# A helical minibinder against a streptococcal bacteriocin immunity protein

The target was a bacteriocin immunity protein from an unclassified Streptococcus, possibly a single domain of it. The site was largely helical and mixed hydrophobic patches with polar side chains. The binder had 70 residues in three helices. All structures and rankings below are computed predictions of binding, and none was measured in an assay.

Target sequence: MMNYEKMITDVLNDPEVKQNQQLHTLFSKSLSRYLKNHDRTEIAYLVNDISYYLILNNYIAPKIVLDFATKTQKELHRLRGLGSALDMLATSILGFVIKEKVK

Starting binder: PSEATRAVLEFDSKVQKAGGKEEARDLLIELRAILARQFLEARERDDHEAMGEAGRAAVTTHSLIKVLEQ

Co-folded model of the target and the binder:
């Protein structure tokens, strides 16, 4: 069970996020809206805004922000076909990681 | 299947045929760019479901790139 209030608060307290006004503002406005009604739609909007930020910044962002996006997107966008396809891709990549370690 | 799902499946096939870790990484970088384009196109038409799909796929692909770079 996701505790979005805690997760977003942890992001806001991260030193790298505190030094990034754009990301800090994005998360703090989302938290403010989320706390009013605990509507998960506010979290979906936040995640889409993070995706946009990542594209504009060549996927360079504080680790805590990337981790938040990964965990939250999986929870919010549970599409059977996409999930299975991503699992297949991850398994294929694991094959290359395993081959390297067996050497 | 969604546009993001089709792109992921297509690139999974390519990754399975890759000759090594560096080729697999380059394929994932290409896939991430395709998914980013899908996200931006969905954003232009205000399609939040398609944005979520492309965004999830792109972030997951990025995570797999980082796994290969470790």
């Amino acid at each position: 069970m996701m505790n979005y209030e805690k997760m977003i608060t942890d992001v806001l307290n991260d030193p790298e996020v505190k030094q990034n006004q754009q990301l800090h503002t994005l998360f703090s406005k989302s938290l403010s809206r989320y706390l009013k009604n605990h509507d998960r739609t506010e979290i979906a909007y936040l995640v889409n805004d993070i995706s946009y930020y990542l594209i504009l910044n060549n996927y360079i962002a504080p680790k805590i922000v990337l981790d938040f996006a990964t965990k939250t997107q999986k929870e919010l966008h549970r599409l059977r076909g996409l999930g299975s396809a991503l699992d297949m891709l991850a398994t294929s990549i694991l094959g290359f990681v395993i081959k390297e370690k067996v050497k | 299947p969604s546009e993001a799902t089709r792109a992921v499946l297509e690139f999974d096939s390519k990754v399975q045929k890759a000759g090594g870790k560096e080729e697999a990484r380059d394929l994932l970088i290409e896939l991430r760019a395709i998914l980013a384009r899908q996200f931006l196109e969905a954003r232009e038409r205000d399609d939040h479901e398609a944005m979520g799909e492309a965004g999830r796929a792109a972030v997951t692909t990025h995570s797999l790139i980082k796994v290969l770079e470790q």

Each round edited the working design, the best so far, and was compared with it. Edits were kept only where stated. Residues belong to the binder unless marked as the target's.

## Helices 2 and 3 and the target's tyrosines

Round 1 combined F39L and A58S. F39 had rested on target N48, S51, Y52 and I55, while A58 grazed target Y59. The variant ranked lower. S58 hydrogen-bonded to target Y59, but L39 no longer reached target N48, perhaps covering the patch less well than the ring had.

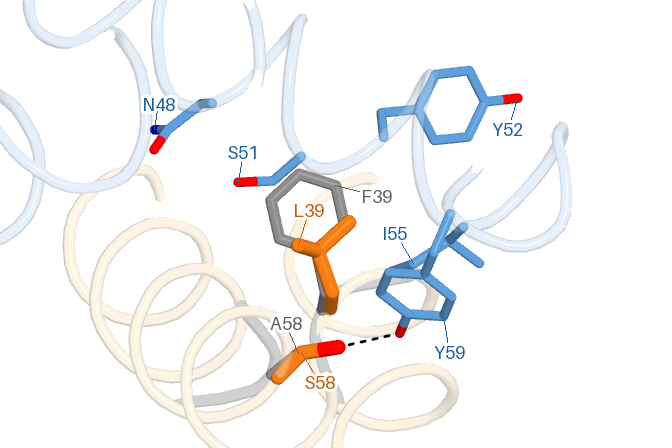
F39L and A58S by target N48, S51, Y52, I55 and Y59, with old side chains gray, new ones orange and target residues blue. Only one of the repeated predictions is pictured each time, with dashes for its possible hydrogen bonds; only those that persist from model to model count as bonds in the text.

Round 2 made R43Y and R56K. R43 had touched target Y52; R56 had lain against target Q73, K74 and L86 and hydrogen-bonded to the backbone of target H77. This pair ranked far lower. Y43 kept its contact, but K56 retained only target Q73, suggesting that lysine filled this space poorly.

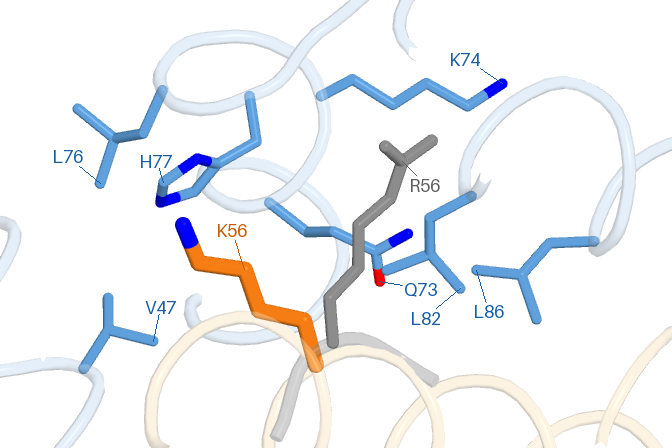
R56K among target Q73, K74, H77 and L86.

Round 3 introduced A24L, L40V and G55Q. A24 had touched target F96, L40 had met target Y52 and I55, and G55 had skimmed target S51 and Q73. The result ranked far lower, with no reliable pose to examine. Crowding at the formerly small positions 24 and 55 was one possible cause.

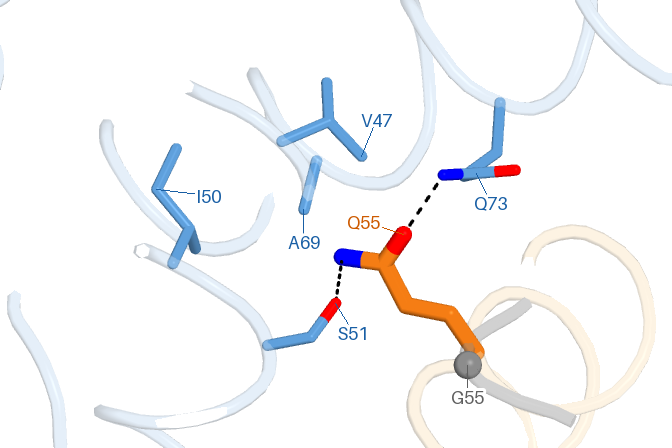
G55Q near target S51, A69 and Q73.

Round 4 paired H48F with A58V, where H48 had touched target Y45 and A58 had hardly reached target Y59. It ranked higher and became the working design. F48 only brushed target N48, whereas V58 settled against target Y59 and H62 gained a hydrogen bond to that tyrosine's backbone. Fuller coverage of the ring may have helped, though neither edit was tested alone.

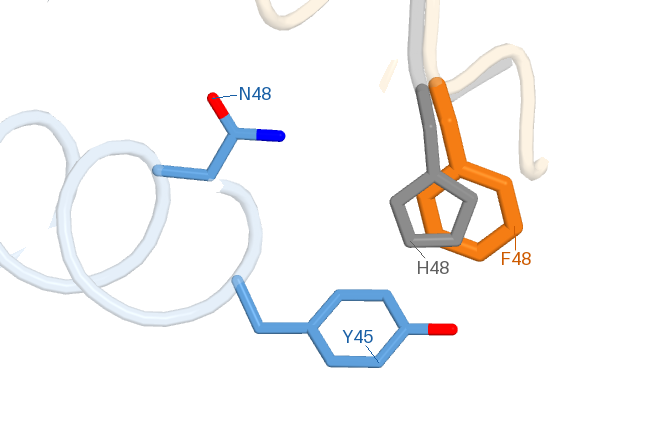
H48F beside target Y45 and N48.

## Helix 1 and its neighbors

Round 5 applied V8Q, A24L and G55A. V8 had sat on target A85, L86 and L89, A24 on target F96, and the G55 backbone had hydrogen-bonded to target Q73. The design ranked far lower. Q8 barely reached target M88 and S92, L24 moved to target I93, A55 met target N48, and T5 lost target L82. A polar side chain probably suited the hydrophobic patch at position 8 poorly, although the other edits may have contributed.

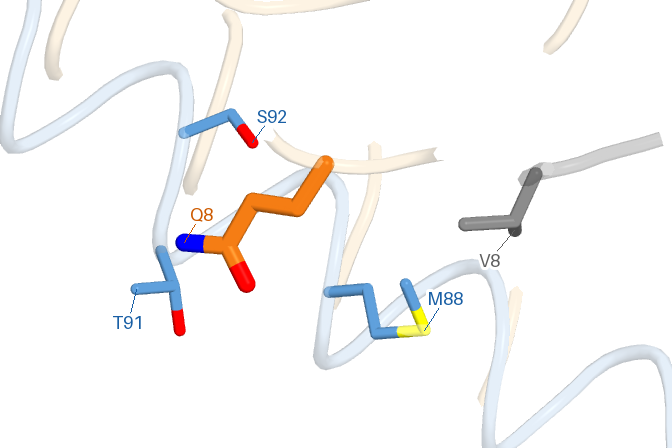
V8Q near target M88, T91 and S92, with the old binder laid onto the new pose.

Round 6 tested D12N alone. D12 had lain on target M88 and L89 and hydrogen-bonded to target S92. Ranking higher, this variant became the working design. N12 kept those contacts, and Q16 gained a hydrogen bond to target S92. The neutral amide probably cost less to bury beside hydrophobic residues than the charged carboxylate.

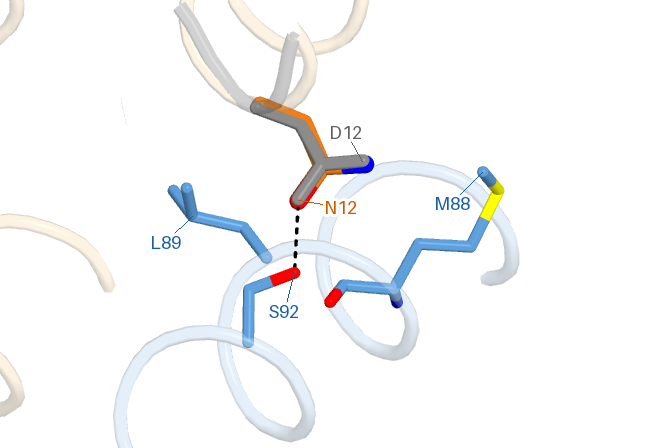
D12N with target M88, L89 and S92.

Round 7 combined V8A, V58K and H62E. V8 had covered target A85, L86 and L89, V58 and H62 had shared target Y59, and H62 had also reached target L66. The combination ranked far lower. The pose shifted, A8 made only glancing contact, and neither K58 nor E62 held the target. Shrinking one nonpolar side chain and putting charges beside the tyrosine could each have hurt.

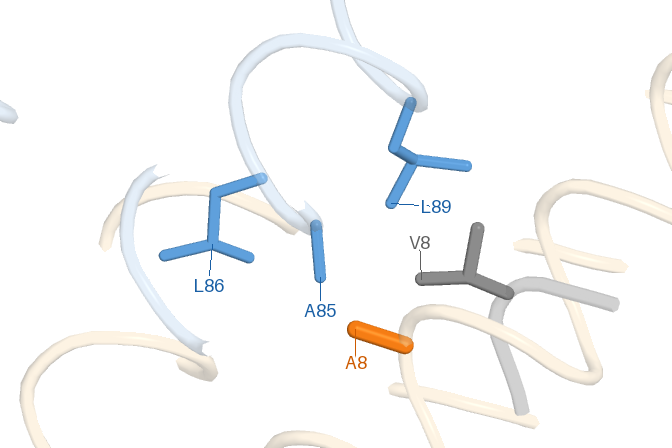
V8A facing target A85, L86 and L89.

Round 8 made S13K at a position with no stable target contact. The ranking was essentially unchanged. K13 made none either, consistent with a position outside the interface.

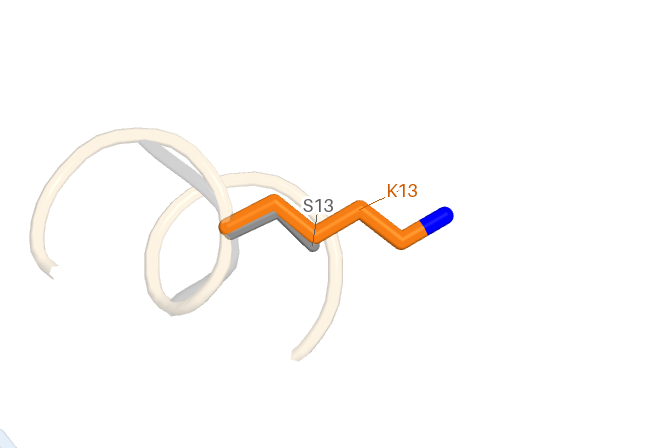
S13K, with no target residue close enough to draw.

## The middle of helix 3

Round 9 tested R56Y. R56 had touched target Q73, K74, L82 and L86 and hydrogen-bonded to the target H77 backbone. The variant ranked about level. Y56 lay against all of these residues without that bond, so the ring's broad surface apparently compensated for it.

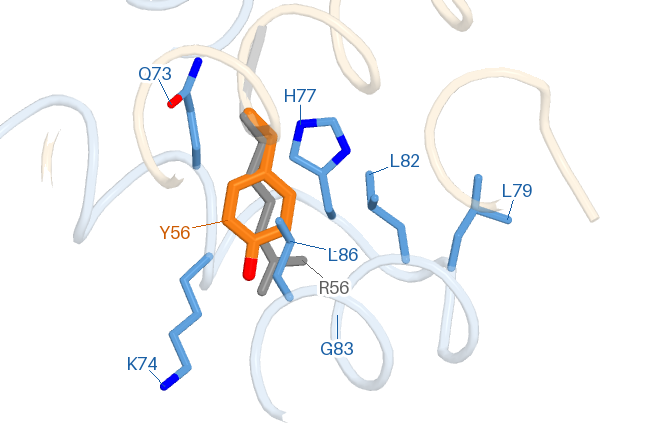
R56Y among target Q73, K74, H77, L82 and L86.

Round 10 made V59T, replacing a valine that had touched target A69 and Q73. The rank hardly moved. T59 met target T70 and hydrogen-bonded to target Q73, seemingly an even trade of nonpolar for polar contact.

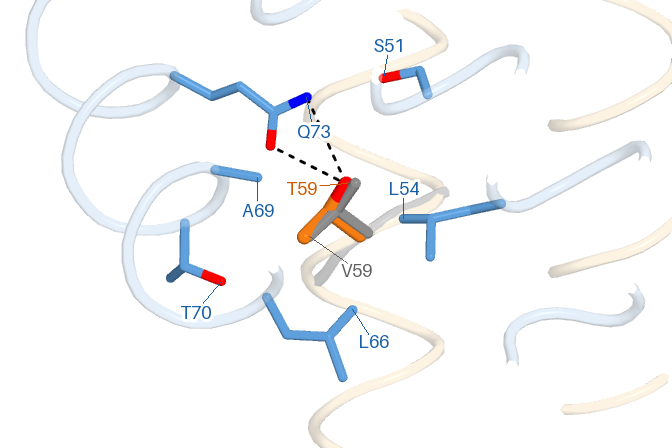
V59T near target A69, T70 and Q73.

Round 11 joined F48H, R56Y and H62N. F48 had touched target A44 and Y45, R56 the surface around target H77, and H62 target Y59 and L66. Together they ranked about the same. H48 made only light contact, Y56 sat as in round 9, and N62 kept target Y59 but lost the backbone hydrogen bond, which therefore seemed dispensable.

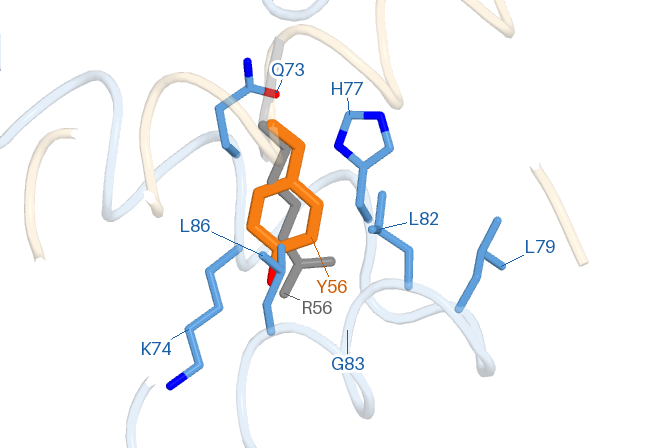
R56Y against target Q73, K74, H77, L82 and L86.

## Along helix 2

Round 12 paired K21A with R32L; K21 had touched target E100 and R32 target Y59. The pair ranked far lower. A21 still met target E100, but L32 had no lasting contact, suggesting that arginine's reach to the tyrosine mattered.

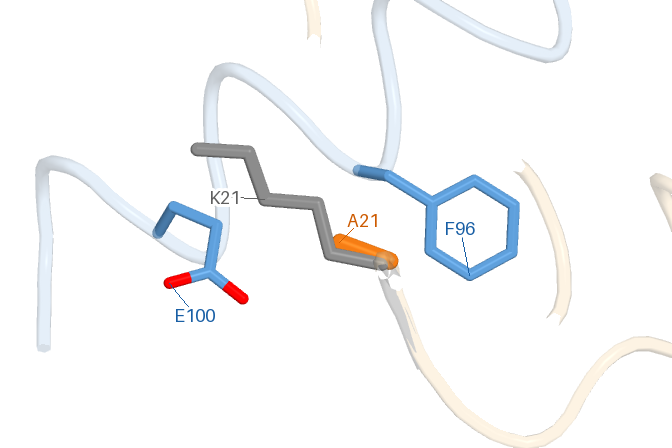
K21A near target F96 and E100, with the old binder laid onto the new pose.

Round 13 made A24G and L28R. A24 had rested on target F96, and L28 on target L89 and I93. This design ranked far lower, and neither new residue stayed in touch with the target. Arginine was probably a poor match for the hydrophobic surface, and glycine may also have loosened the helix.

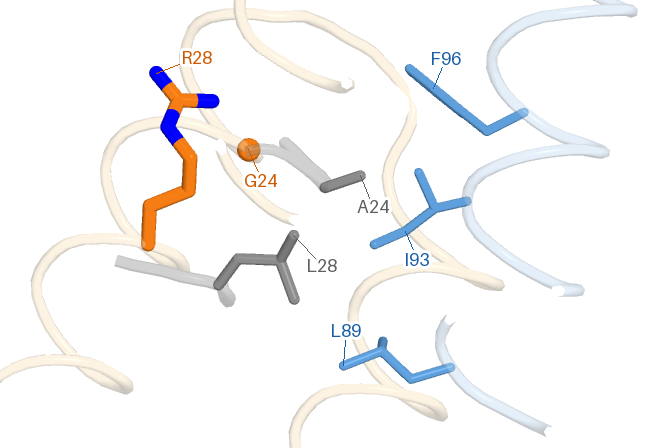
L28R and A24G opposite target L89, I93 and F96.

Round 14 introduced A24V, F39M and L68I. A24 had touched target F96, F39 the patch around target Y52, and L68 target I93. The outcome ranked far lower. V24 and M39 kept their partners and I68 moved to target F96, but N12 and Q16 lost their hydrogen bonds to target S92. Branched side chains may have nudged helix 1, although the contacts did not identify the cause.

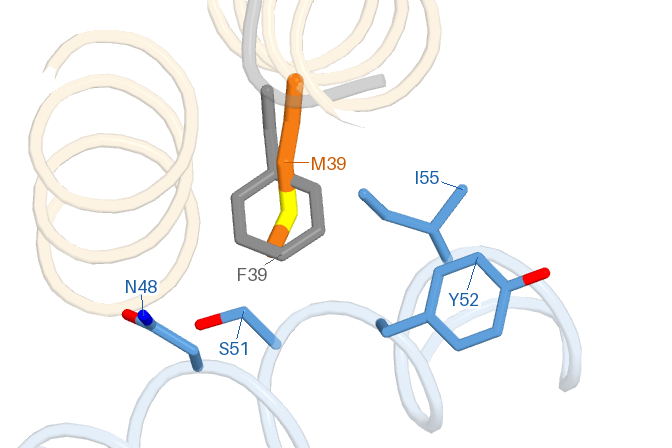
F39M over target N48, S51, Y52 and I55.

Round 15 combined R32Y, F39E and L68N, whose original residues had touched target Y59, the target Y52 patch and target I93, respectively. It ranked far lower. N68 kept its contact, but the pose shifted: Y32 and E39 were disengaged, and A36, L40 and R43 lost contacts with target I55 or Y52. A charge replacing the F39 ring plausibly helped lift helix 2 away.

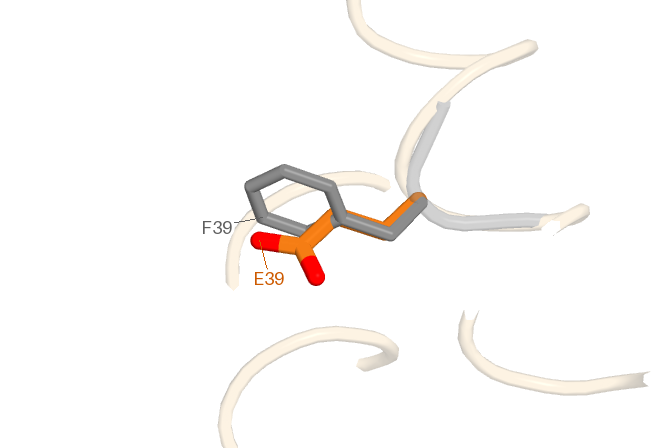
F39E, with the old binder laid onto the new pose and no target residue close enough to draw.

## Helix 3 from end to end

Round 16 tested L68F, where the leucine had touched target I93. The ranking stayed about the same. F68 additionally reached target F96, but L64 lost target I93, perhaps canceling any gain.

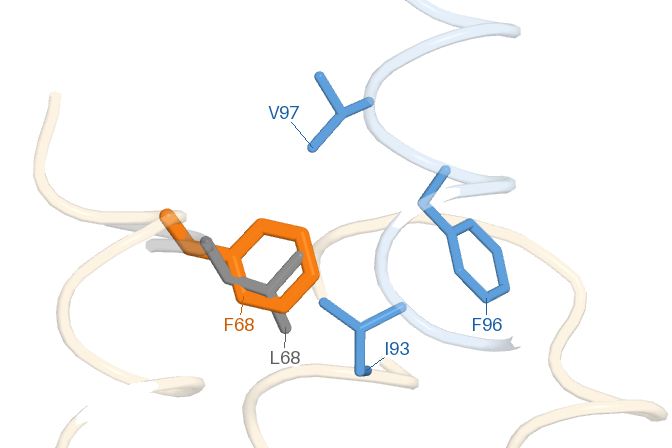
L68F beside target I93, F96 and V97.

Round 17 made V67T and L68F. V67 had skimmed target V97, and L68 had met target I93. These too ranked about level. T67 remained marginal while F68 spread over target I93, F96 and V97, so extra contact at this edge appeared to add little.

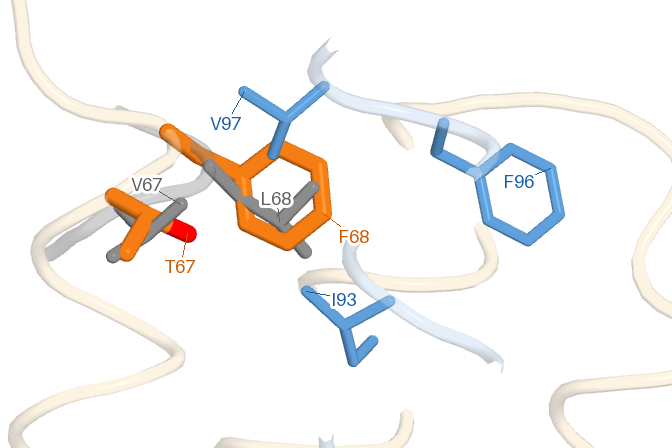
L68F and V67T by target I93, F96 and V97.

Round 18 combined K21A, R56Y and V59I. K21 had touched target E100, R56 the surface around target H77, and V59 target A69 and Q73. No clear change in rank followed. A21 kept its partner, Y56 sat as before, and I59 turned to target L54 and T70. The tolerance of K21A here pointed to R32L as the likelier problem in round 12.

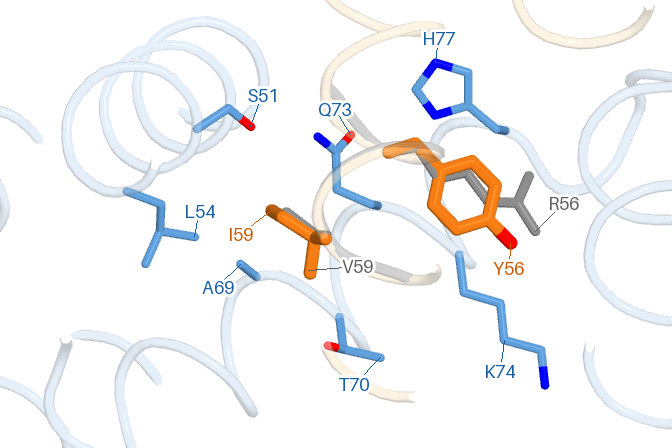
R56Y and V59I with target L54, T70, Q73, K74 and H77.

Round 19 applied F48Q, R56Y and S63N. F48 had touched target A44 and Y45, R56 the surface around target H77, and S63 had barely reached target T70. The variant ranked higher and became the working design. Q48 lay on target Y45 and hydrogen-bonded to target N48 through side chain and backbone, N63 bonded to target T70, and Y56 packed as before. Since R56Y alone had been neutral, one or both amides probably supplied the gain.

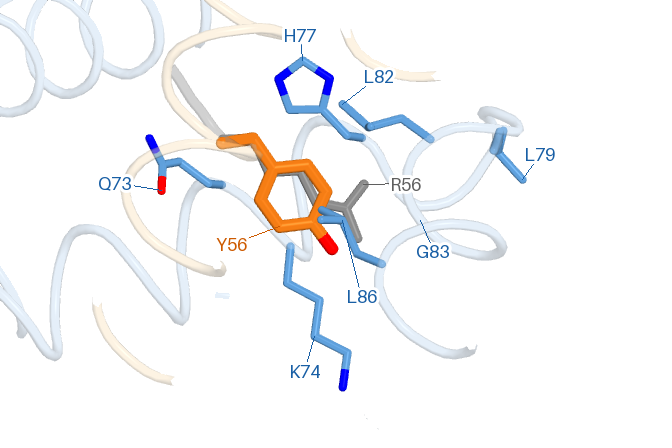
R56Y alongside target Q73, K74, H77, L82 and L86.

## What the target favors

The round 19 design was the best overall. It differed from the start by D12N, H48Q, R56Y, A58V and S63N, ranked far higher, and had a confidently predicted interface.

Final binder: PSEATRAVLEFNSKVQKAGGKEEARDLLIELRAILARQFLEARERDDQEAMGEAGYAVVTTHNLIKVLEQ

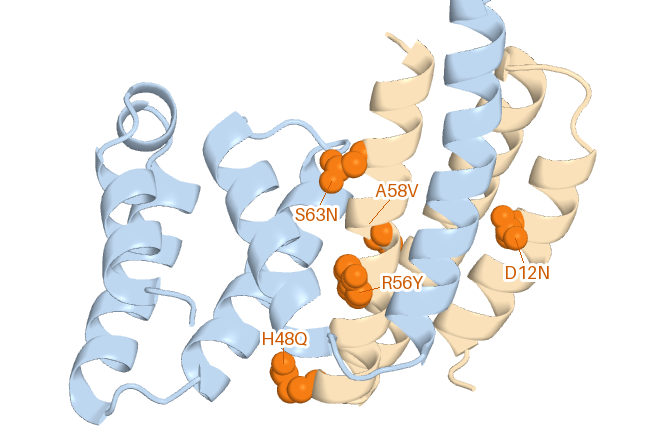
The final complex, with the target pale blue, the binder pale orange and side chains that differ from the start as orange spheres.

The predictions favored nonpolar V8, L28 and L64 over the target's hydrophobic stretch from A85 to I93, an aromatic F39 by target Y52 and I55, and R32 and V58 against target Y59. Position 56 accepted arginine or tyrosine. Neutral amides suited positions 12, 48 and 63, bonding to target S92, N48 and T70, though only D12N was isolated. Positions 13, 21, 59, 67 and 68 tolerated at least some change.

The predictions argued against charged or polar replacements at 8, 28, 39 and 58, against lysine at 56, and against replacing R32 or the small A24 and G55. These cautions all came from combined edits, so the blame on any single position remained an inference.